# Nanobody design against RNA polymerase sigma factor 70 region 1.1 domain-containing protein

Target, from Chloroflexota: MSEQPSAPHELASPLARLFHIARQQGYLTYDDILAVMPEPDQDLDQLDRLYAALLAAGIPYGDASAFDEGAK

Starting nanobody (numbered sequentially, not by an antibody scheme): QVQLVETGGGLVQAGGSLRLSCAASGNSFISIGMGWYRQAPGKQRELVAAILLSGSTIYADSVQGRFTISRDNAKNAVYLQMNSLTPEDTAVYFCNAHILYSGEHYTFGEYWGQGTQVTVSS

Here is the predicted structure of the unmutated complex.
């Protein structure tokens, strides 16, 4: 019931799902990207659009160790 | 594994132009995003411009219309044409690249150049 996609992140592209994670966390890790996009070189346009959205939103992305104080 | 080599900084009079260049060297990688950041004394490093693999560009508001970023994917190089420079553009400019290695395992990396000084005199 609480899993409703709306413009929805669960039925949307990996791009939309990753951006949702990034907004919730305040950052996005490379491992987050690989978990949703396990073969990122198969759709470089999608990866490109993700990076564009993160840069436009000012959301940092990188290795998990860069966000250690906020990570689990 | 990846080295970023920057050229093109220097001293210029207000109203002038400079062109920065940065090339990523190394093996077996895709440069997904490349860009330029700058840091003036006493200020935080800020994004100036980024260009993505598709050619999509992002600019800081303060440089929109004056700076143009471009890339050469075959050379893994990024360029920043800076026109109508003002003293507020004085900073160390850093090249940045986000790399994907797609061998047996997928690996991402982020790399920075050493920085090149741009000084705009009034």
């Amino acid at each position: 019931m609480s899993e409703q996609p709306s413009a929805p992140h669960e039925l949307a592209s990996p791009l939309a799902r990753l951006f949702h994670i990034a907004r919730q966390q305040g950052y996005l890790t490379y491992d987050d990207i690989l978990a949703v996009m396990p073969e990122p070189d198969q759709d470089l346009d999608q990866l490109d659009r993700l990076y564009a959205a993160l840069l436009a939103a000012g959301i940092p992305y990188g290795d998990a160790s860069a966000f250690d104080e906020g990570a689990k | 594994q990846v080295q970023l080599v920057e050229t093109g900084g220097g001293l210029v009079q207000a109203g002038g132009s400079l062109r920065l260049s940065c090339a990523a060297s190394g093996n077996s990688f895709i440069s997904i995003g490349m860009g330029w950041y700058r840091q003036a004394p006493g200020k935080q490093r800020e994004l100036v411009a980024a260009i993505l693999l598709s050619g999509s560009t992002i600019y800081a508001d303060s440089v929109q219309g004056r700076f143009t970023i471009s890339r050469d994917n075959a050379k893994n190089a990024v360029y920043l044409q800076m026109n109508s420079l003002t003293p507020e553009d004085t900073a160390v400019y850093f090249c940045n690249a986000h790399i994907l290695y797609s061998g047996e395992h997928y690996t991402f990396g982020e790399y920075w150049g050493q920085g090149t000084q741009v000084t705009v005199s009034s």

All structures and changes in binding described here were computed, not measured.

## CDR contacts along the target's helices

Trial 1 put valine in place of the nanobody's Ile30, proline in place of Leu52 and lysine in place of Tyr106. Ile30 had grazed target Leu44, Leu52 had rested on target Asp48, Tyr51 and Ala52, and Tyr106 had covered target Glu39, Pro40 and Asp41, hydrogen-bonding to the last. The variant ranked about level with the starting design, which remained the baseline. It had no reliable pose, so the tie said little about these positions.

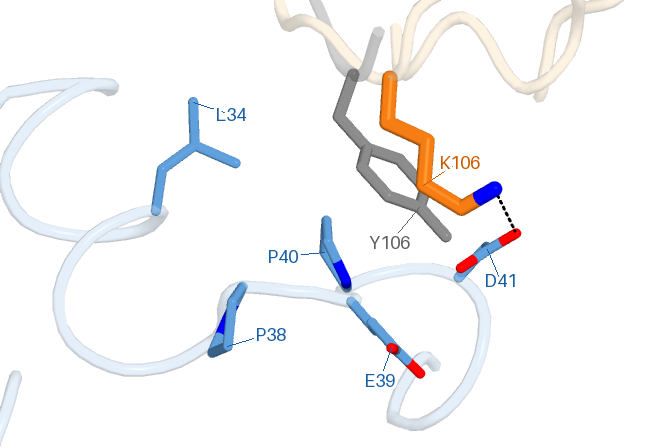
Lysine (orange) in place of Tyr106 (gray), with target Glu39, Pro40 and Asp41 (blue). Only one of the repeated predictions is pictured each time, with dashes for its possible hydrogen bonds; a bond that most other predictions lack is treated as absent in the text.

Trial 2 tried proline in place of Gly33, which had no stable contact, and isoleucine in place of Ser56, which had brushed target Asp48. Predicted binding was far stronger, and this became the baseline. Pro33 lay against target Tyr51, while Ile56 only skimmed target Asp48 and Ala52. Proline may have stiffened CDR1 while offering the tyrosine a nonpolar surface, though neither mutation was tested alone.

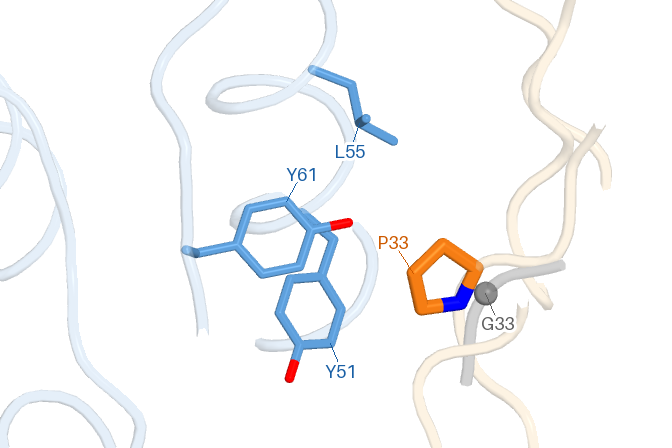
Proline in place of Gly33, with target Tyr51, Leu55 and Tyr61.

In trial 3, glutamate went in place of Leu52, which sat on target Asp48, Tyr51, Ala52 and Leu55, and valine in place of Leu100, which sat on target Pro40 and Asp41. The pair ranked far lower and was dropped. No dependable pose emerged, but a carboxylate would plausibly be unwelcome on a largely nonpolar patch beside an aspartate.

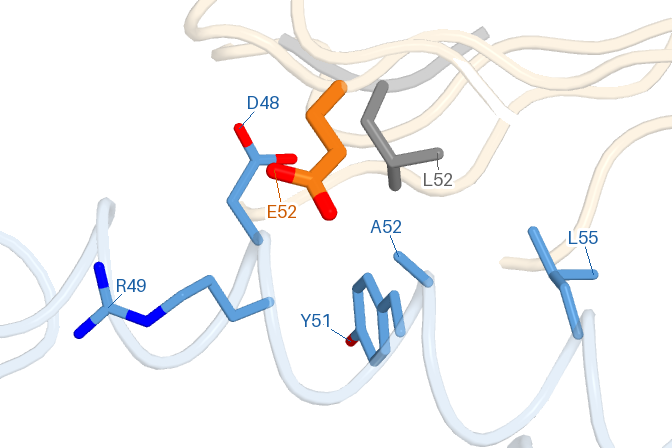
Glutamate in place of Leu52, with target Asp48, Tyr51, Ala52 and Leu55.

Trial 4 placed phenylalanine at the same Leu100, over target Pro40 and Asp41, and aspartate in place of Ser102, which just reached that Asp41. These mutations were expected to reduce affinity sharply and were not kept. The pose was uncertain; an ill-fitting ring or repulsion between the aspartates could have been responsible.

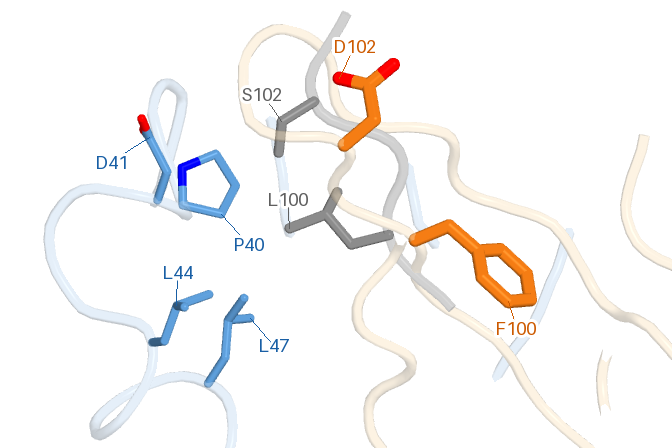
Phenylalanine in place of Leu100 and aspartate in place of Ser102, with target Pro40, Asp41 and Leu44.

Trial 5 combined methionine in place of Leu52, asparagine in place of His98 and tyrosine in place of Gly109. Leu52 had covered the target patch from Asp48 to Leu55, His98 had hydrogen-bonded to target Tyr30 and leaned on Tyr61, and Gly109 had grazed that Tyr30. The design ranked higher and became the baseline. Met52 kept all four of leucine's partners, Asn98 packed against and hydrogen-bonded to target Tyr30 and Tyr51, and Tyr109 made no lasting contact. The flexible methionine or the compact amide may have fitted better.

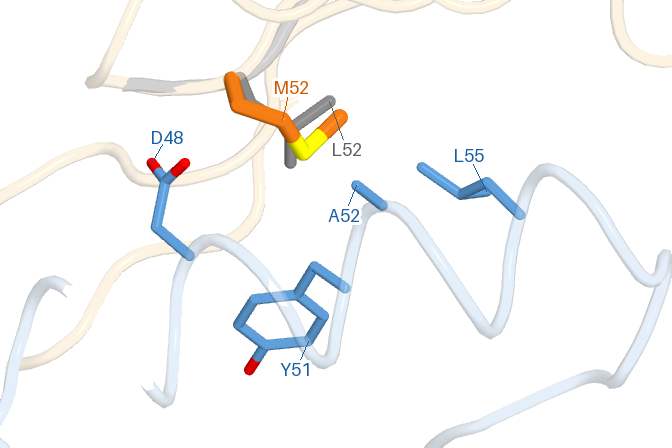
Methionine in place of Leu52, with target Asp48, Tyr51, Ala52 and Leu55.

## The Tyr51–Leu55 face and the Tyr30 edge

Trial 6 introduced asparagine in place of Ala50, leucine in place of Ile58 and glycine in place of Glu110. Ala50 and Glu110 had lightly touched target Leu55 and Tyr30 respectively, while Ile58 had rested on target Ala52, Leu55 and Ala56. Predicted binding was weaker, so the baseline stood. Leu58 lost target Ala52, Asn50 pressed on target Leu55, and Gly110 stayed marginal. A polar amide against leucine, or the changed branching at 58, may have suited this nonpolar surface poorly.

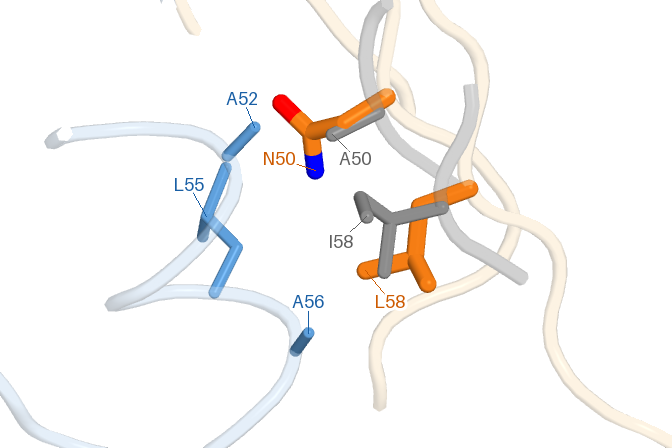
Leucine in place of Ile58 and asparagine in place of Ala50, with target Ala52, Leu55 and Ala56.

Trial 7 used threonine in place of Pro33, valine in place of Met52 and phenylalanine in place of Glu110. Pro33 and Met52 had shared target Tyr51, and Glu110 had skimmed target Tyr30. The variant ranked much lower and was discarded. Thr33 added target Leu55 and Phe110 found target Tyr61, but Val52 lost target Tyr51 and Leu55. Valine's short reach and the loss of proline's rigidity were both possible causes.

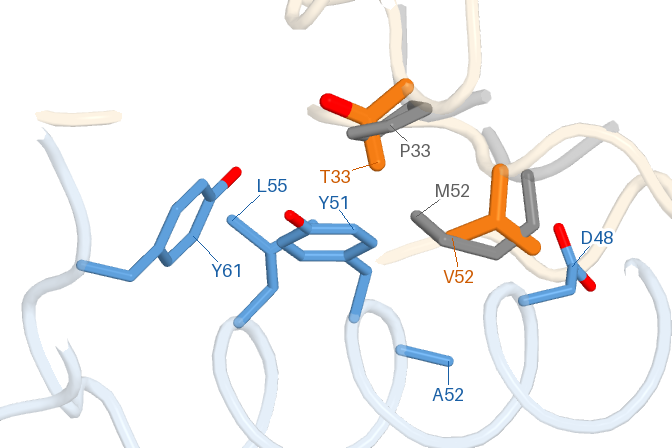
Valine in place of Met52 and threonine in place of Pro33, with target Tyr51, Ala52 and Leu55.

For trial 8, arginine went in place of Asn98, phenylalanine in place of Tyr106 and aspartate in place of Glu110. Asn98 had bonded to target Tyr30 and Tyr51, Tyr106 to target Asp41, and Glu110 had made only slight contact with that Tyr30. The set was expected to reduce affinity and was not adopted. Arg98 kept target Tyr30 but traded Tyr51 for Tyr61, and Asp110 gained a hydrogen bond to target Tyr30. Phe106 packed as before but lacked the hydroxyl that bonds to target Asp41, which may have contributed.

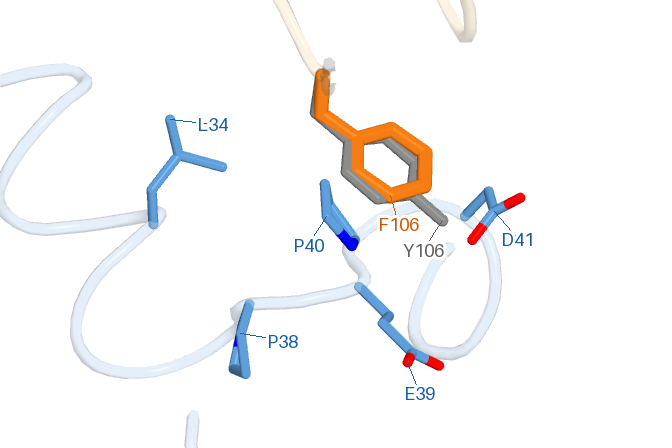
Phenylalanine in place of Tyr106, with target Glu39, Pro40 and Asp41.

Trial 9 brought leucine in place of Ile30, aspartate in place of Ile58 and arginine in place of Phe108. Ile30 had brushed target Leu44, Ile58 had covered target Ala52, Leu55 and Ala56, and Phe108 had nestled among target Tyr30, Ile33, Leu34, Pro40 and Leu47. Predicted binding was much weaker, and the mutations were dropped. No pose could be trusted, but putting charges on two hydrophobic patches was the likely cost.

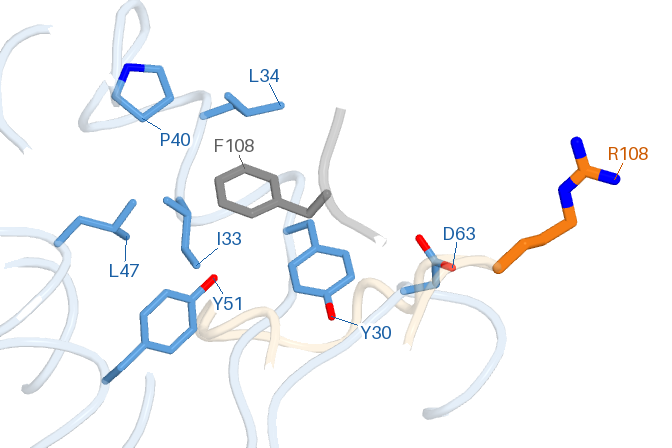
Arginine in place of Phe108, laid onto the baseline's pose, with target Tyr30, Ile33, Leu34, Pro40 and Leu47.

## Around Asp48 and the Pro40 pocket

Trial 10 tested arginine in place of Leu53, whose backbone had bonded to target Asp48, and valine in place of Ile58, on target Ala52, Leu55 and Ala56. The ranking hardly moved, and the baseline was retained. Arg53 formed salt bridges with target Asp45 and Asp48, and both packed on target Leu44 and bonded to its backbone. Val58 lost target Ala52 and Met52 lost target Leu55, perhaps offsetting those gains.

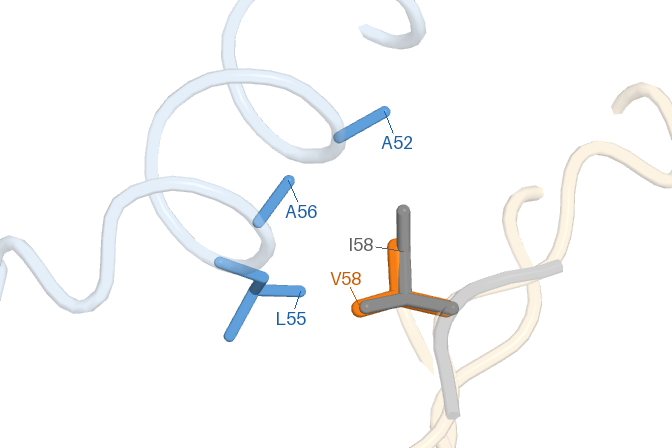
Valine in place of Ile58, with target Ala52, Leu55 and Ala56.

Trial 11 set tryptophan in place of Ile30, which had grazed target Leu44, with valine in place of Leu53 and alanine in place of Ser54. The latter two had bonded to target Asp48 through their backbones, Ser54 through its hydroxyl as well. A large reduction in affinity was expected, and nothing was carried forward. Trp30 lay on target Leu44 and both backbone bonds survived, but the hydroxyl bond went, Ile58 left target Ala56 and Asn98 stopped packing on target Tyr30. The bulky indole may have nudged the nanobody out of position.

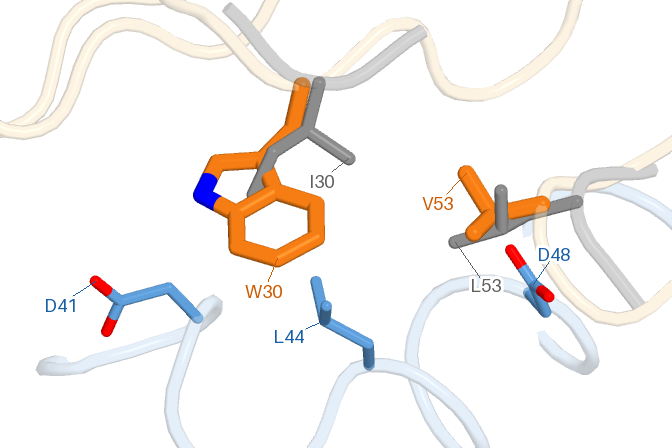
Tryptophan in place of Ile30 and valine in place of Leu53, with target Asp41, Leu44 and Asp48.

In trial 12, asparagine stood in place of Met52, aspartate in place of Leu100 and isoleucine in place of Phe108. These residues had packed, respectively, around target Tyr51, on target Pro40 and Asp41, and in the pocket beside target Leu34. The design ranked far lower and was set aside. Its pose was unreliable, though stripping nonpolar surface from three contacts and placing an acid near target Asp41 could account for the drop.

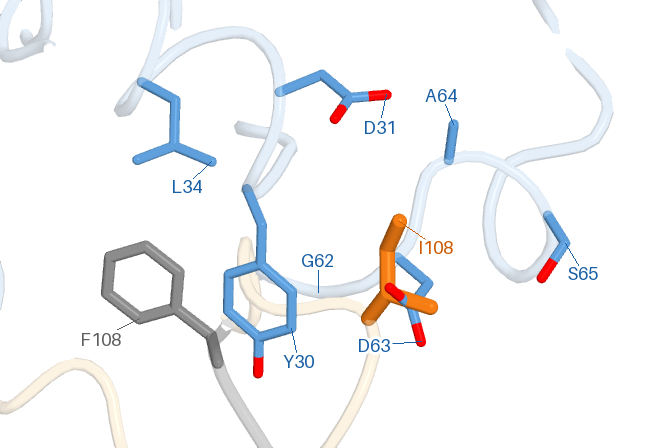
Isoleucine in place of Phe108, laid onto the baseline's pose, with target Tyr30, Asp31 and Leu34.

Trial 13 put leucine in place of Met52, arginine in place of Ser54 and histidine in place of Asn98. Met52 had spanned target Asp48 to Leu55, Ser54 had bonded to target Asp48, and Asn98 to target Tyr30 and Tyr51. Predicted binding weakened greatly, leaving the baseline unchanged. Arg54 lay against target Asp45 and Asp48 without a salt bridge, Leu52 missed target Leu55 and His98 missed target Tyr51. Ile32 and Phe108 also lost target Leu47, suggesting that the interface had shifted, possibly to accommodate the arginine.

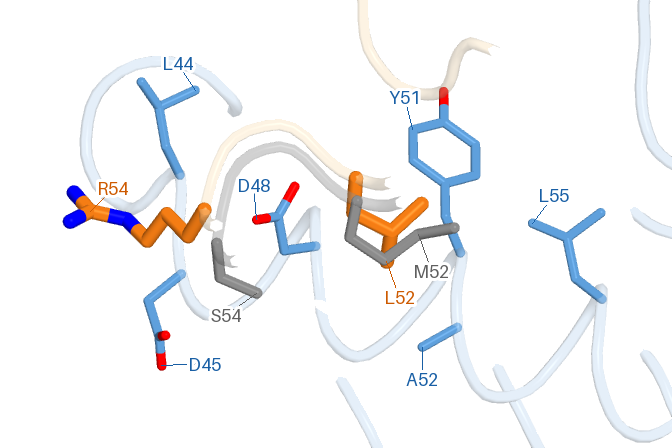
Leucine in place of Met52 and arginine in place of Ser54, with target Asp45, Asp48, Tyr51 and Leu55.

Trial 14 changed CDR3, with arginine in place of Tyr106, aspartate in place of Phe108 and proline in place of Glu110. Tyr106 had covered target Glu39 to Asp41, Phe108 had filled the adjoining pocket, and Glu110 had brushed target Tyr30. This variant ranked much lower and was not kept. Pro110 packed on target Tyr30, but Arg106 and Asp108 only grazed target Leu34 and Tyr30 respectively. Losing both rings probably removed much of the loop's grip.

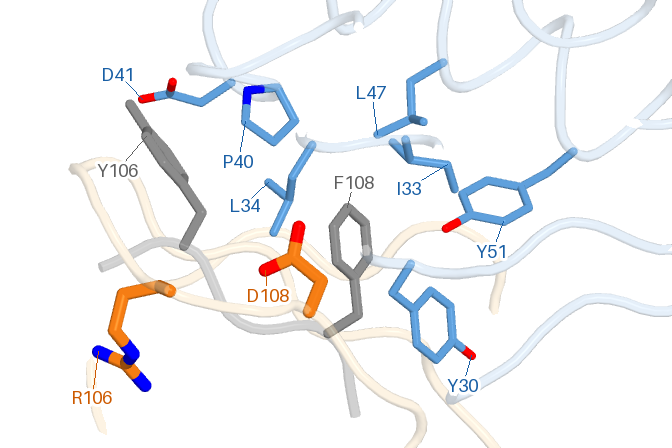
Aspartate in place of Phe108 and arginine in place of Tyr106, with target Tyr30, Leu34, Pro40 and Asp41.

Trial 15 paired valine in place of Ile58, on target Ala52, Leu55 and Ala56, with threonine in place of Ser102, at the fringe of target Asp41. Predicted binding was essentially unchanged, and the baseline stayed. Val58 gave up target Ala52 while Thr102 packed on target Asp41; these single-methyl changes were apparently either minor or mutually offsetting.

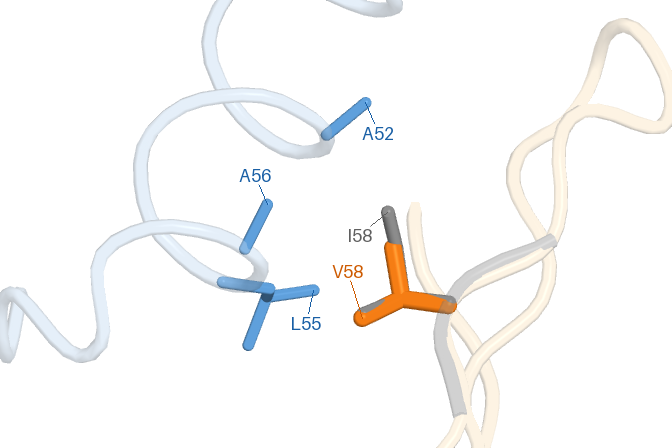
Valine in place of Ile58, with target Ala52, Leu55 and Ala56.

Trial 16 tried serine in place of Ile32, phenylalanine in place of Pro33 and tryptophan in place of Leu100. Ile32 had touched target Leu47, Asp48 and Tyr51, Pro33 that same Tyr51, and Leu100 target Pro40 and Asp41. The mutations were expected to reduce affinity greatly and were dropped. Phe33 added target Leu55 and Tyr61, and Trp100 added target Leu44 and Leu47, but Ser32 held only target Tyr51. Met52 and Asn98 also lost packing, so the large rings may have disturbed the fit despite their wider reach.

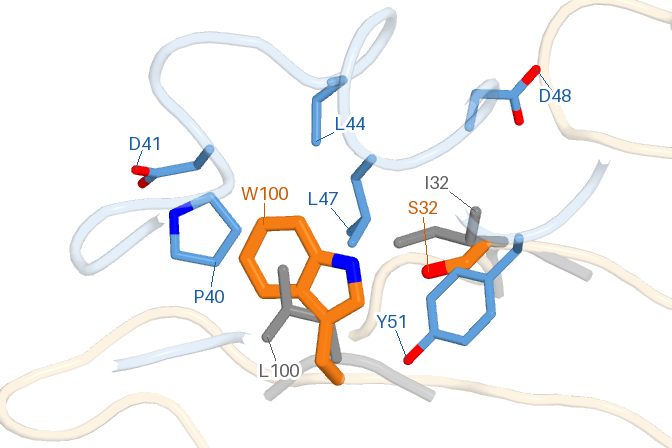
Tryptophan in place of Leu100 and serine in place of Ile32, with target Pro40, Leu44, Leu47 and Tyr51.

## CDR2 and the helix from Leu44 to Ala56

Trial 17 combined arginine in place of Leu53, glycine in place of Ser54 and arginine in place of Thr107. Leu53 and Ser54 had hydrogen-bonded to target Asp48, while Thr107 had no persistent partner. The design ranked higher and became the baseline. Both backbone bonds remained, so the serine hydroxyl was apparently dispensable, and neither arginine formed a salt bridge. Ile56 settled onto target Asp48 and Ala52 and Phe108 reached target Tyr51, although Met52 lost target Leu55. Glycine may have let CDR2 sit closer, and positive charge may have complemented the acidic target.

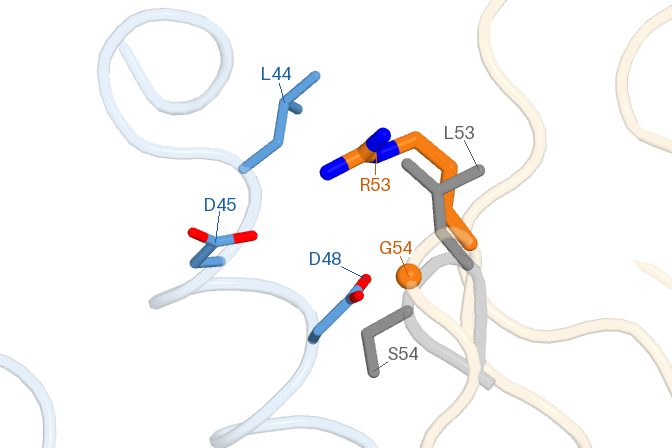
Arginine in place of Leu53 and glycine in place of Ser54, with target Leu44, Asp45 and Asp48.

Trial 18 placed glycine at Phe29 and isoleucine at Ser31, neither of which had a stable contact, along with valine in place of Ile58, then on target Ala52 and Ala56. These mutations were expected to enhance affinity and were carried forward. Val58 added target Leu55, and Arg53 exchanged its backbone bond to target Asp48 for packing and a salt bridge. Gly29 and Ile31 still had no steady partners. Since valine at 58 had appeared in two ties, the gain may have depended on the new CDR2 or on indirect CDR1 effects.

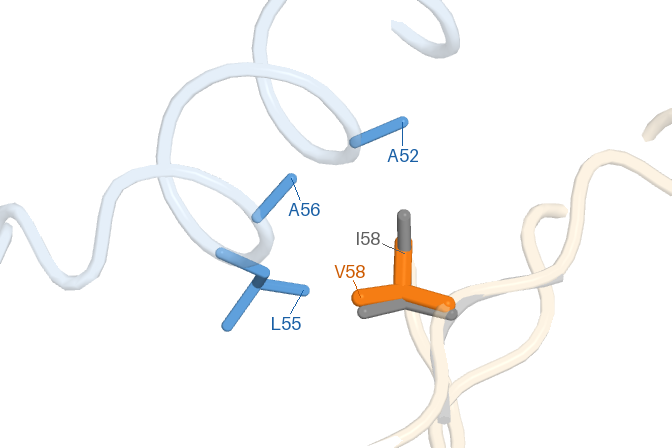
Valine in place of Ile58, with target Ala52, Leu55 and Ala56.

Trial 19 used lysine in place of Arg53, glycine in place of Asn98 and threonine in place of Ser102. Arg53 had formed salt bridges with target Asp45 and Asp48, Asn98 had bonded to target Tyr30 and Tyr51, and Ser102 had skimmed target Asp41. The variant ranked about the same, and the baseline was kept. Lys53 retained target Leu44 and bonded through its backbone to Asp48, Thr102 packed on target Asp41, and Gly98 had no steady contact. The contacts did not explain why losing so many polar interactions cost so little.

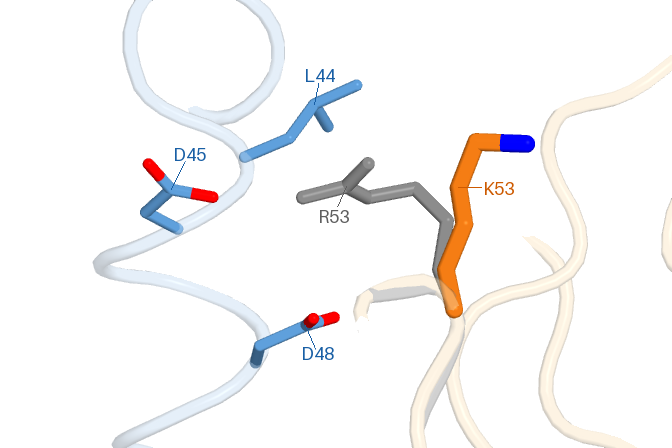
Lysine in place of Arg53, with target Leu44, Asp45 and Asp48.

## What the target wants from a binder

The best design came from trial 18 and included the mutations of trials 2, 5 and 17. It ranked far higher than the start and had a confidently predicted interface.

Final nanobody: QVQLVETGGGLVQAGGSLRLSCAASGNSGIIIPMGWYRQAPGKQRELVAAIMRGGITVYADSVQGRFTISRDNAKNAVYLQMNSLTPEDTAVYFCNANILYSGEHYRFYEYWGQGTQVTVSS

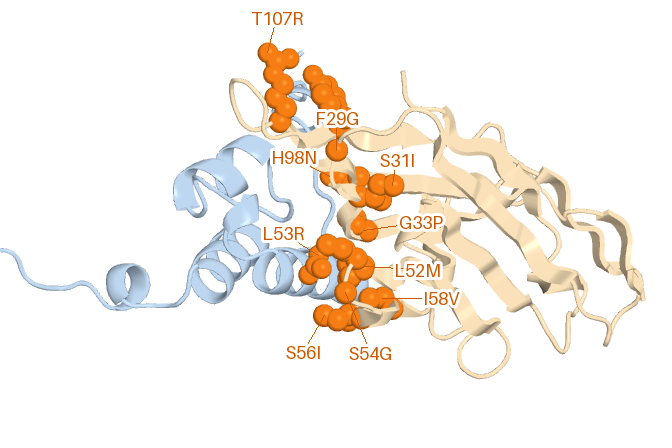
The final complex, with the target pale blue, the nanobody pale orange and side chains that differ from the start as orange spheres.

The predictions favored close-fitting nonpolar residues along the target helix bearing Leu47, Tyr51, Ala52 and Leu55: the nanobody's Ile32, Pro33, Met52 and Ile56, with valine or isoleucine at 58. In CDR3, they favored Phe108 in the target pocket of Tyr30, Ile33, Leu34, Pro40 and Leu47, with Leu100 and Tyr106 over target Pro40 and Asp41.

Near target Asp45 and Asp48, the preferred nanobody residues were a basic one at 53 and glycine at 54, whose backbone bonded to the latter aspartate. Asn98 suited the target's Tyr30 and Tyr51, though neither its hydrogen bonds nor Arg53's salt bridges appeared essential.

The predictions disfavored designs with charges at nanobody positions 52, 58 or 108, a short or polar residue at 52, any tested replacement of Leu100, or large rings at 30 or 33. Because mutations always came in groups, these preferences were inferences from combinations.